# Antibody substitutions against a Yersiniaceae DUF2218 domain-containing protein

Target, a DUF2218 domain-containing protein from Yersiniaceae: MFNSIAIVETPHAANYLRKLCIHWQQRFTVEFDTKSGTIDFGNGETTHISVTDRSLKICVSAPQKNCVNELEQIVEEHINRFSRKESLFFNWRMSD

Starting antibody Fv, numbered sequentially along each chain: VH: QVQLQQSGPGLVKPSGTLSLTCAVSGASITGRYSWSWVRQSPGRGLEWIGGINANGNTFYSPSLKSRVTMSVDQPKNQFSLHLTSVTAADTAVYYCARYEDGLKYWGQGTLVTVSS VL: DIQLTQSPSSLSVSVGDRVTITCRASQAISALLAWYQQKPGKAPKLLLYADDVLDSGVPSRFSGSGSGTDFTLTISSLQPEDFATYYCQHADKGIFFGGGTKVEIK

The structures here were computed rather than measured, so every effect on binding should be read as a prediction.

## The heavy-chain loops around target H23 and R27

In the first trial, heavy-chain D101→L, the modelled interface deteriorated sharply. This CDR-H3 aspartate had formed salt bridges with target R27 and R81 and hydrogen bonds with target H23 and H78. The variant could not be placed reliably on the target, probably because leucine, though similar in shape, offered those polar partners neither charge nor hydrogen bonds.

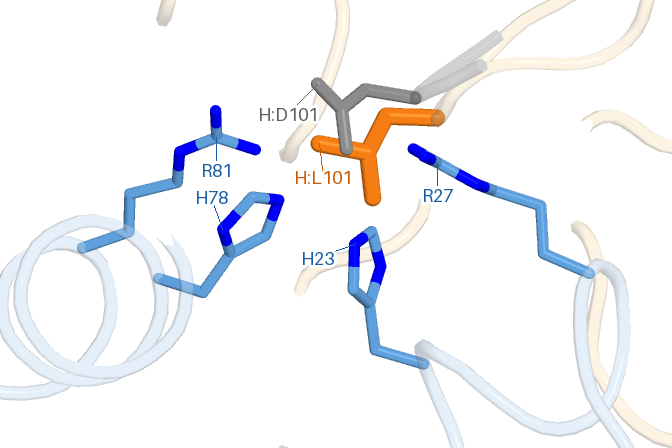
Heavy-chain D101→L overlaid on the earlier pose, with the old side chain gray, the new one orange and target H23, R27, H78 and R81 blue. These views use one predicted model apiece and draw its polar contacts as dashes; the discussion ignores those that don't recur across predictions.

Heavy-chain S34→G improved the modelled interface greatly and was carried forward. The CDR-H1 serine had hydrogen-bonded to the target Q26 backbone and rested against R27, whereas glycine only grazed both. Heavy-chain D101 also lost its salt bridge to target R27. These losses did not explain the gain, although extra room or backbone freedom may have helped.

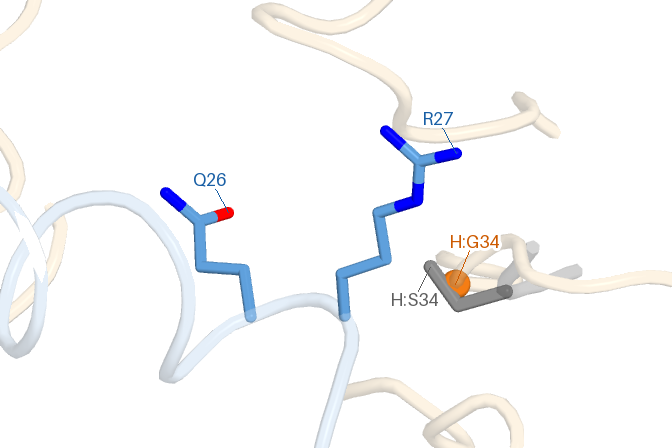
Heavy-chain S34→G beside target Q26 and R27.

With heavy-chain Y99→V, the modelled interface was essentially unchanged, and tyrosine stayed. Valine gave up a hydrogen bond to the target H23 backbone but still packed against Q26 and R27, suggesting that packing mattered more here than the hydroxyl.

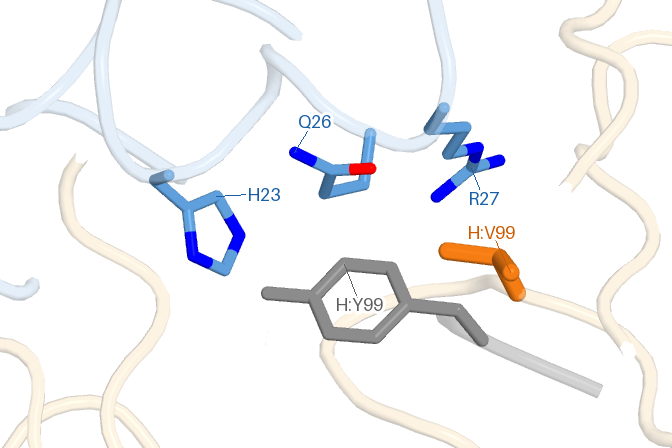
Heavy-chain Y99→V with target H23, Q26 and R27.

## The target's Q25–T29 stretch and neighbouring helices

The next trial paired heavy-chain N53→Q + light-chain A91→Y. The modelled interface improved, making this the best design so far. The longer glutamine kept asparagine's contacts with target R27, F28 and T29 and added hydrogen bonds to the Q25 and F28 backbones. The tyrosine brushed target H23 and Q25 as well as I22 and Q26, which alanine had grazed. Neither substitution could be credited alone.

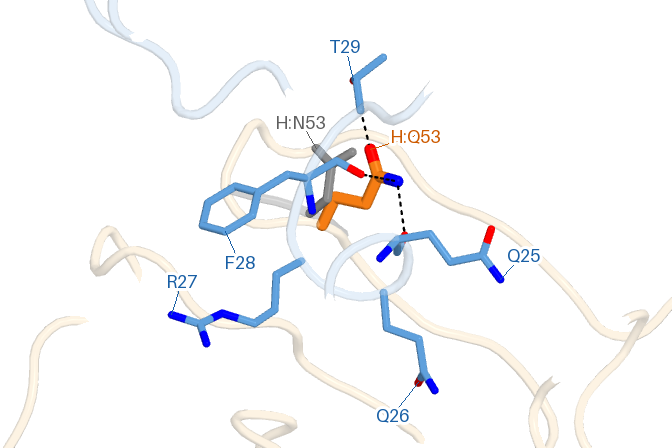
Heavy-chain N53→Q along target Q25 to T29.

Heavy-chain Q53→N + light-chain L32→I left the modelled interface about level, and neither was kept. Asparagine lost the bond to the target Q25 backbone, while isoleucine packed against target I22 and H23 instead of K19 and I22. This hinted that glutamine's extra reach was dispensable, unless isoleucine compensated.

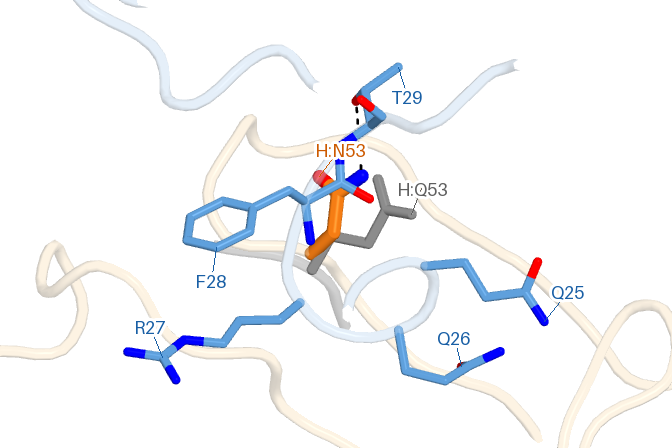
Heavy-chain Q53→N along target Q25 to T29.

After light-chain I95→L, the modelled interface held steady, and isoleucine was retained. Both isomers lay against target Q26, so this contact seemed to tolerate either branching pattern, even with some polar contacts lost elsewhere.

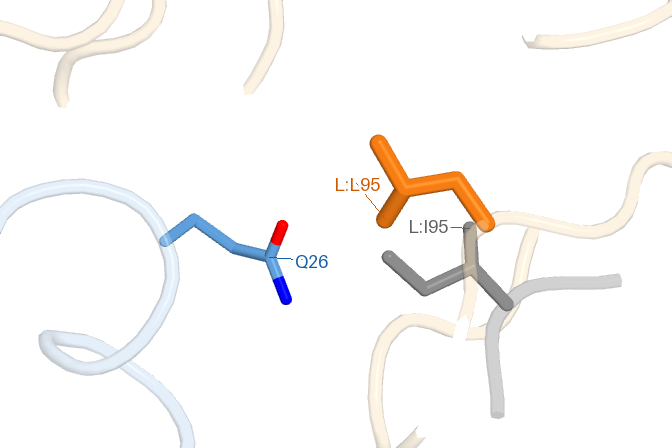
Light-chain I95→L beside target Q26.

Heavy-chain Y99→F + light-chain S30→D + light-chain D55→A + light-chain D92→N improved the modelled interface, and all were carried forward. The salt bridge to target R18 passed from light-chain position 92 to the new D30, which also packed against target I22. The now neutral light-chain N92 hydrogen-bonded through its backbone to target Q26.

Phenylalanine lost tyrosine's hydrogen bond but packed against target H23, Q26 and R27, and light-chain Y91 gained a hydrogen bond to that histidine. Light-chain position 55 had no lasting target contact before or after. A better-placed negative charge may have contributed, though the trial did not isolate it.

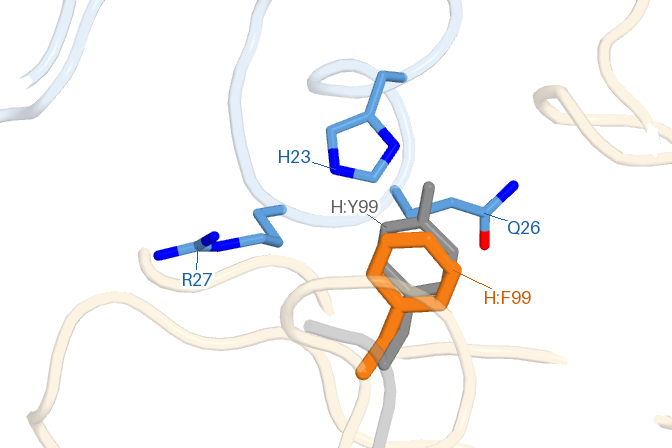
Heavy-chain Y99→F with target H23, Q26 and R27.

Under heavy-chain A54→D + heavy-chain D101→Q + light-chain Y49→E + light-chain I95→R, the modelled interface deteriorated severely, and the set was dropped. No dependable pose emerged. Charges had replaced the alanine, tyrosine and isoleucine that packed against target F28, H23 and Q26 respectively, and glutamine could not reproduce the salt bridge to target R81. Any of these changes could have been costly.

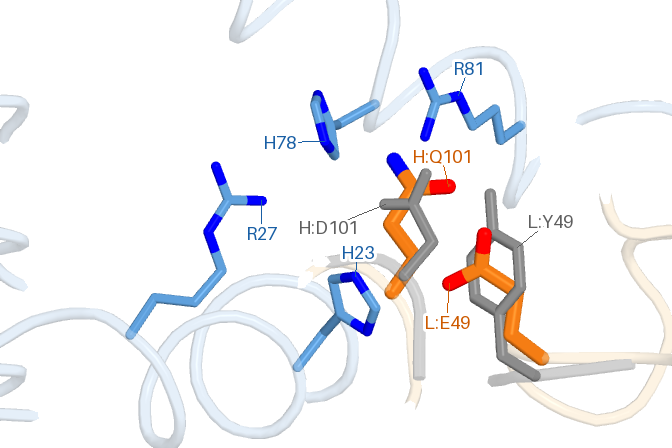
Heavy-chain D101→Q + light-chain Y49→E overlaid on the earlier pose, with target H23, R27, H78 and R81.

## CDR-H2 and the contacts around target H23

Next came heavy-chain R32→G + heavy-chain Q53→L + heavy-chain F59→R + light-chain G94→L, with which the modelled interface improved; this became the best design so far. The new arginine exchanged phenylalanine's packing against target Q26 for hydrogen bonds to the side chain and backbone of Q25. Heavy-chain L53 gave up glutamine's hydrogen bonds and lay against target Q26 and R27, whose methylene groups can accommodate a nonpolar neighbour.

Heavy-chain G32 lost contact with target F28, F41 and E45 but kept its backbone hydrogen bond to R27, which required no side chain. Light-chain L94 only skimmed target Q26. Together, the gains apparently outweighed even the lost salt bridge to target E45.

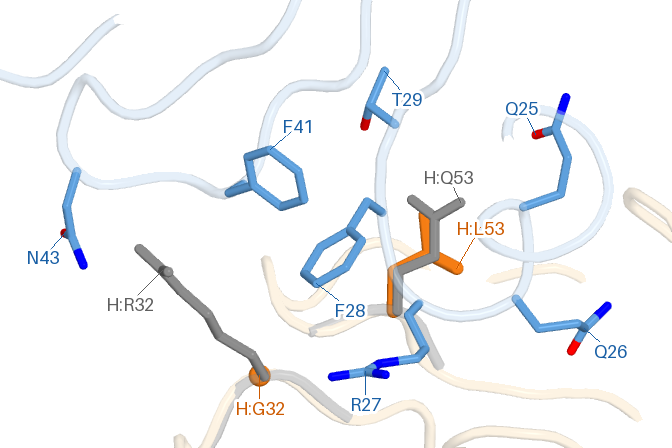
Heavy-chain Q53→L + heavy-chain R32→G with target Q25 to T29, F41 and N43.

Heavy-chain L53→F + heavy-chain R59→L + heavy-chain D101→S + light-chain Y91→H made the modelled interface deteriorate greatly, and none was kept. Phenylalanine packed against target Q26 but no longer R27, and leucine could not replace arginine's bonds to target Q25. Serine scarcely reached target H23 and R81, while the new histidine sat against target I22 and Q26 instead of bonding to H23. Losing several polar anchors at once was a plausible cause.

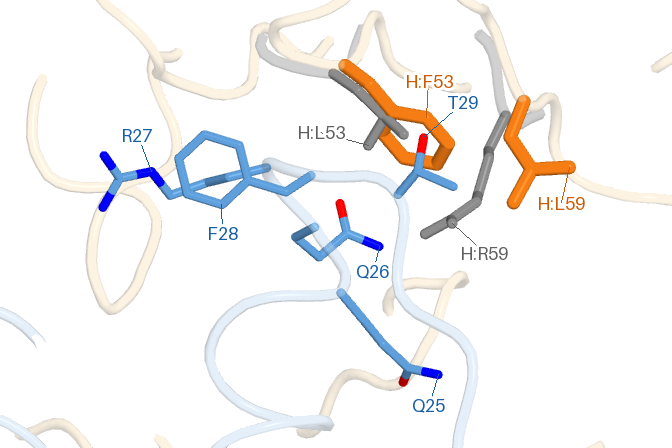
Heavy-chain L53→F + heavy-chain R59→L along target Q25 to T29.

With heavy-chain N55→E + light-chain Y91→G, the modelled interface deteriorated, and the pair was discarded. Glutamate lost asparagine's hydrogen bond to target T29 and found no stable partner. Glycine removed the side chain that had both packed against and hydrogen-bonded to target H23. Heavy-chain A54 also lost its hold on target R27 and F28, suggesting that CDR-H2 had shifted.

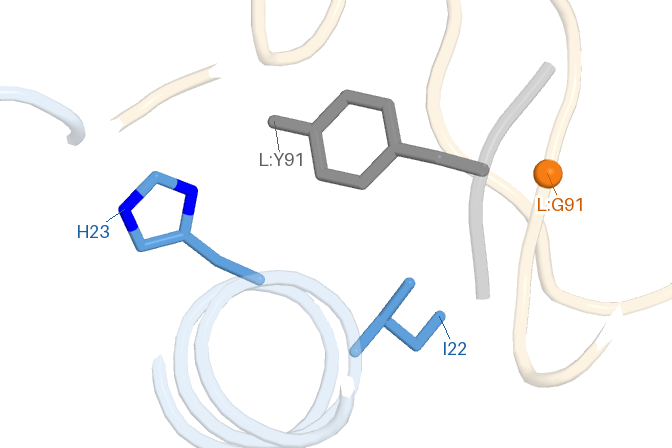
Light-chain Y91→G beside target I22 and H23.

Heavy-chain D101→W, tried alone, caused the modelled interface to deteriorate, so aspartate remained. Tryptophan packed against target H78 and R81 but forfeited the salt bridge to R81 and the side-chain hydrogen bond to H23. A broad aromatic surface seemed a poor exchange for a small acid among these basic and polar groups.

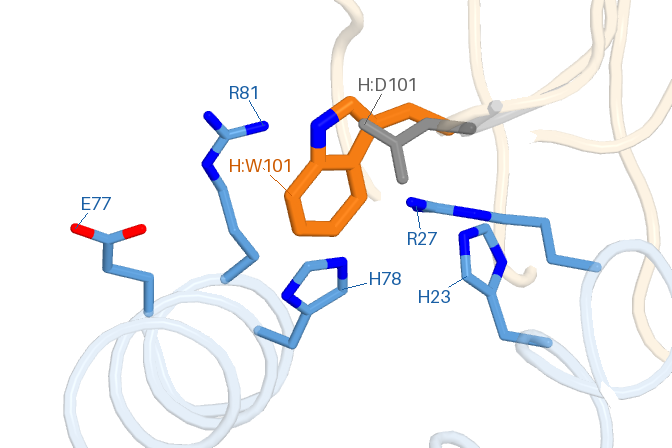
Heavy-chain D101→W among target H23, R27, E77, H78 and R81.

When heavy-chain L53→F + light-chain I95→V were introduced, the modelled interface deteriorated, and the best design so far stood. Phenylalanine again kept target Q26 but lost R27, and the shorter valine no longer reached Q26 consistently. The backbone hydrogen bond from heavy-chain E100 to target R27 also disappeared. Too much bulk at one position, too little at the other, or both may have disturbed the fit.

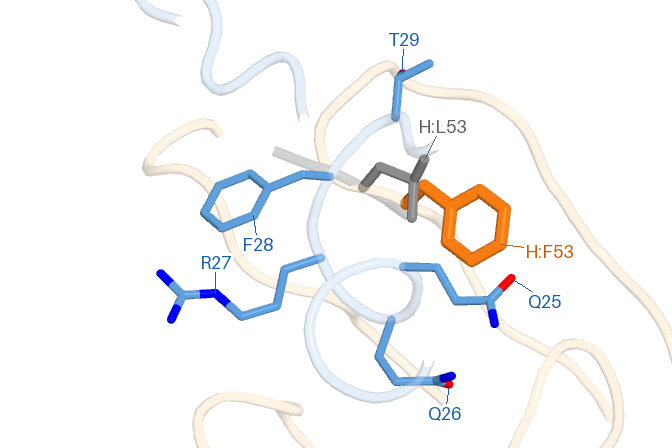
Heavy-chain L53→F along target Q25 to T29.

## Both chains along target R18 to F28

Heavy-chain L53→N + heavy-chain R59→Y + light-chain A31→N + light-chain L94→P brought a large deterioration in the modelled interface and were not retained. The heavy-chain asparagine hydrogen-bonded to target T29 and the light-chain one to target K19. However, tyrosine merely brushed target Q25, proline made no lasting contact, and light-chain D30 lost its salt bridge to target R18. The new hydrogen bonds apparently did not repay those losses.

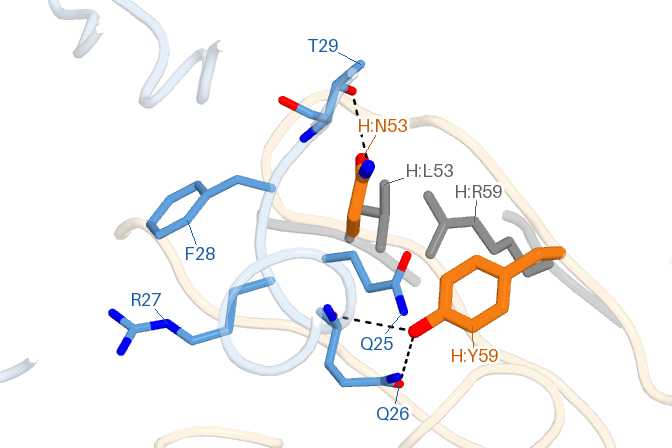
Heavy-chain L53→N + heavy-chain R59→Y along target Q25 to T29.

Another trial combined heavy-chain R59→N + light-chain V53→I + light-chain Y91→I + light-chain N92→D. The modelled interface deteriorated steeply, and the set was rejected. Light-chain D92 regained a salt bridge to target R18, and light-chain I53 packed against target R81 as valine had. The damage more likely came from heavy-chain N59 losing target Q25 and light-chain I91 losing target H23, though neither was tested alone.

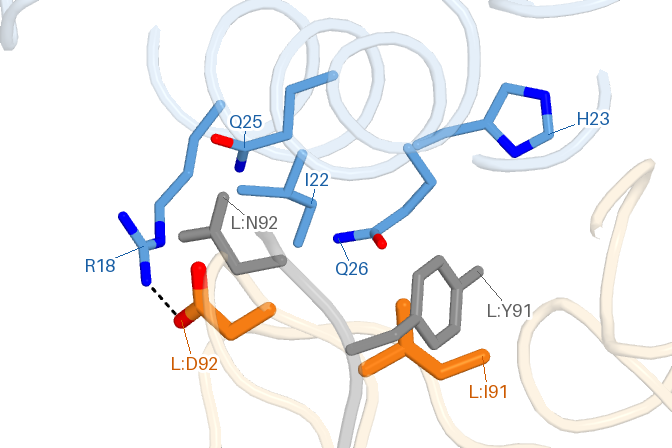
Light-chain N92→D + light-chain Y91→I with target R18, I22, H23, Q25 and Q26.

Following heavy-chain G32→D + heavy-chain Y33→V + heavy-chain R59→Y + light-chain D51→G, the modelled interface deteriorated badly, and nothing was carried forward. The variant's placement was too uncertain to assign contacts. It lacked the ring that had rested on target R27, the arginine that had bonded to target Q25 and the acid that had paired with target K19, leaving several possible causes.

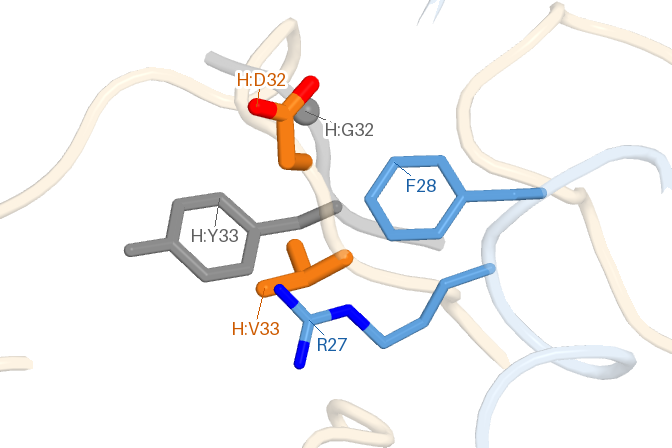
Heavy-chain G32→D + heavy-chain Y33→V with target R27 and F28.

## The whole interface

The best design overall came from the ninth trial: VH: QVQLQQSGPGLVKPSGTLSLTCAVSGASITGGYGWSWVRQSPGRGLEWIGGILANGNTRYSPSLKSRVTMSVDQPKNQFSLHLTSVTAADTAVYYCARFEDGLKYWGQGTLVTVSS VL: DIQLTQSPSSLSVSVGDRVTITCRASQAIDALLAWYQQKPGKAPKLLLYADDVLASGVPSRFSGSGSGTDFTLTISSLQPEDFATYYCQHYNKLIFFGGGTKVEIK

It carried heavy-chain R32→G + S34→G + N53→L + F59→R + Y99→F and light-chain S30→D + D55→A + A91→Y + D92→N + G94→L. Its modelled interface had improved greatly over the start and was predicted with confidence.

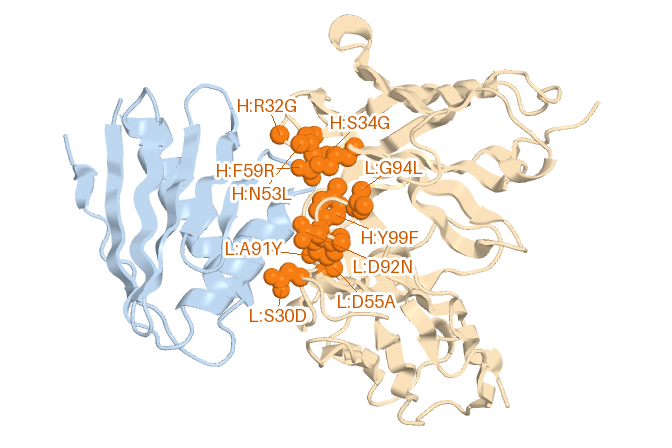
The final complex, with the target pale blue, the binder pale orange and side chains that differ from the start as orange spheres.

The predictions favored acids facing the target's basic helical surface: heavy-chain D101 at target R81, light-chain D30 at target R18, and light-chain D51 and D52 at target K19. The evidence was firmest for heavy-chain D101, where leucine and tryptophan each did harm alone. Around target H23, they favored an aromatic side chain able to hydrogen-bond, light-chain Y91, although that position only ever changed alongside others.

Along the target's Q25–T29 stretch, the clearest predicted preference was glycine over serine at heavy-chain position 34. Heavy-chain position 99 accepted several side chains that could pack against target Q26 and R27. Combined trials also pointed to medium aliphatic residues at heavy-chain 53 and light-chain 95, a long hydrogen-bond donor at heavy-chain 59 for target Q25, and a short amide at heavy-chain 55 for target T29. The backbones of heavy-chain G32, A54 and E100 held target R27.

The predictions argued against removing the acid at heavy-chain 101, and against combinations that put phenylalanine at heavy-chain 53, replaced heavy-chain R59 or light-chain Y91, or placed charges at the packing positions heavy-chain 54 and light-chain 49 and 95.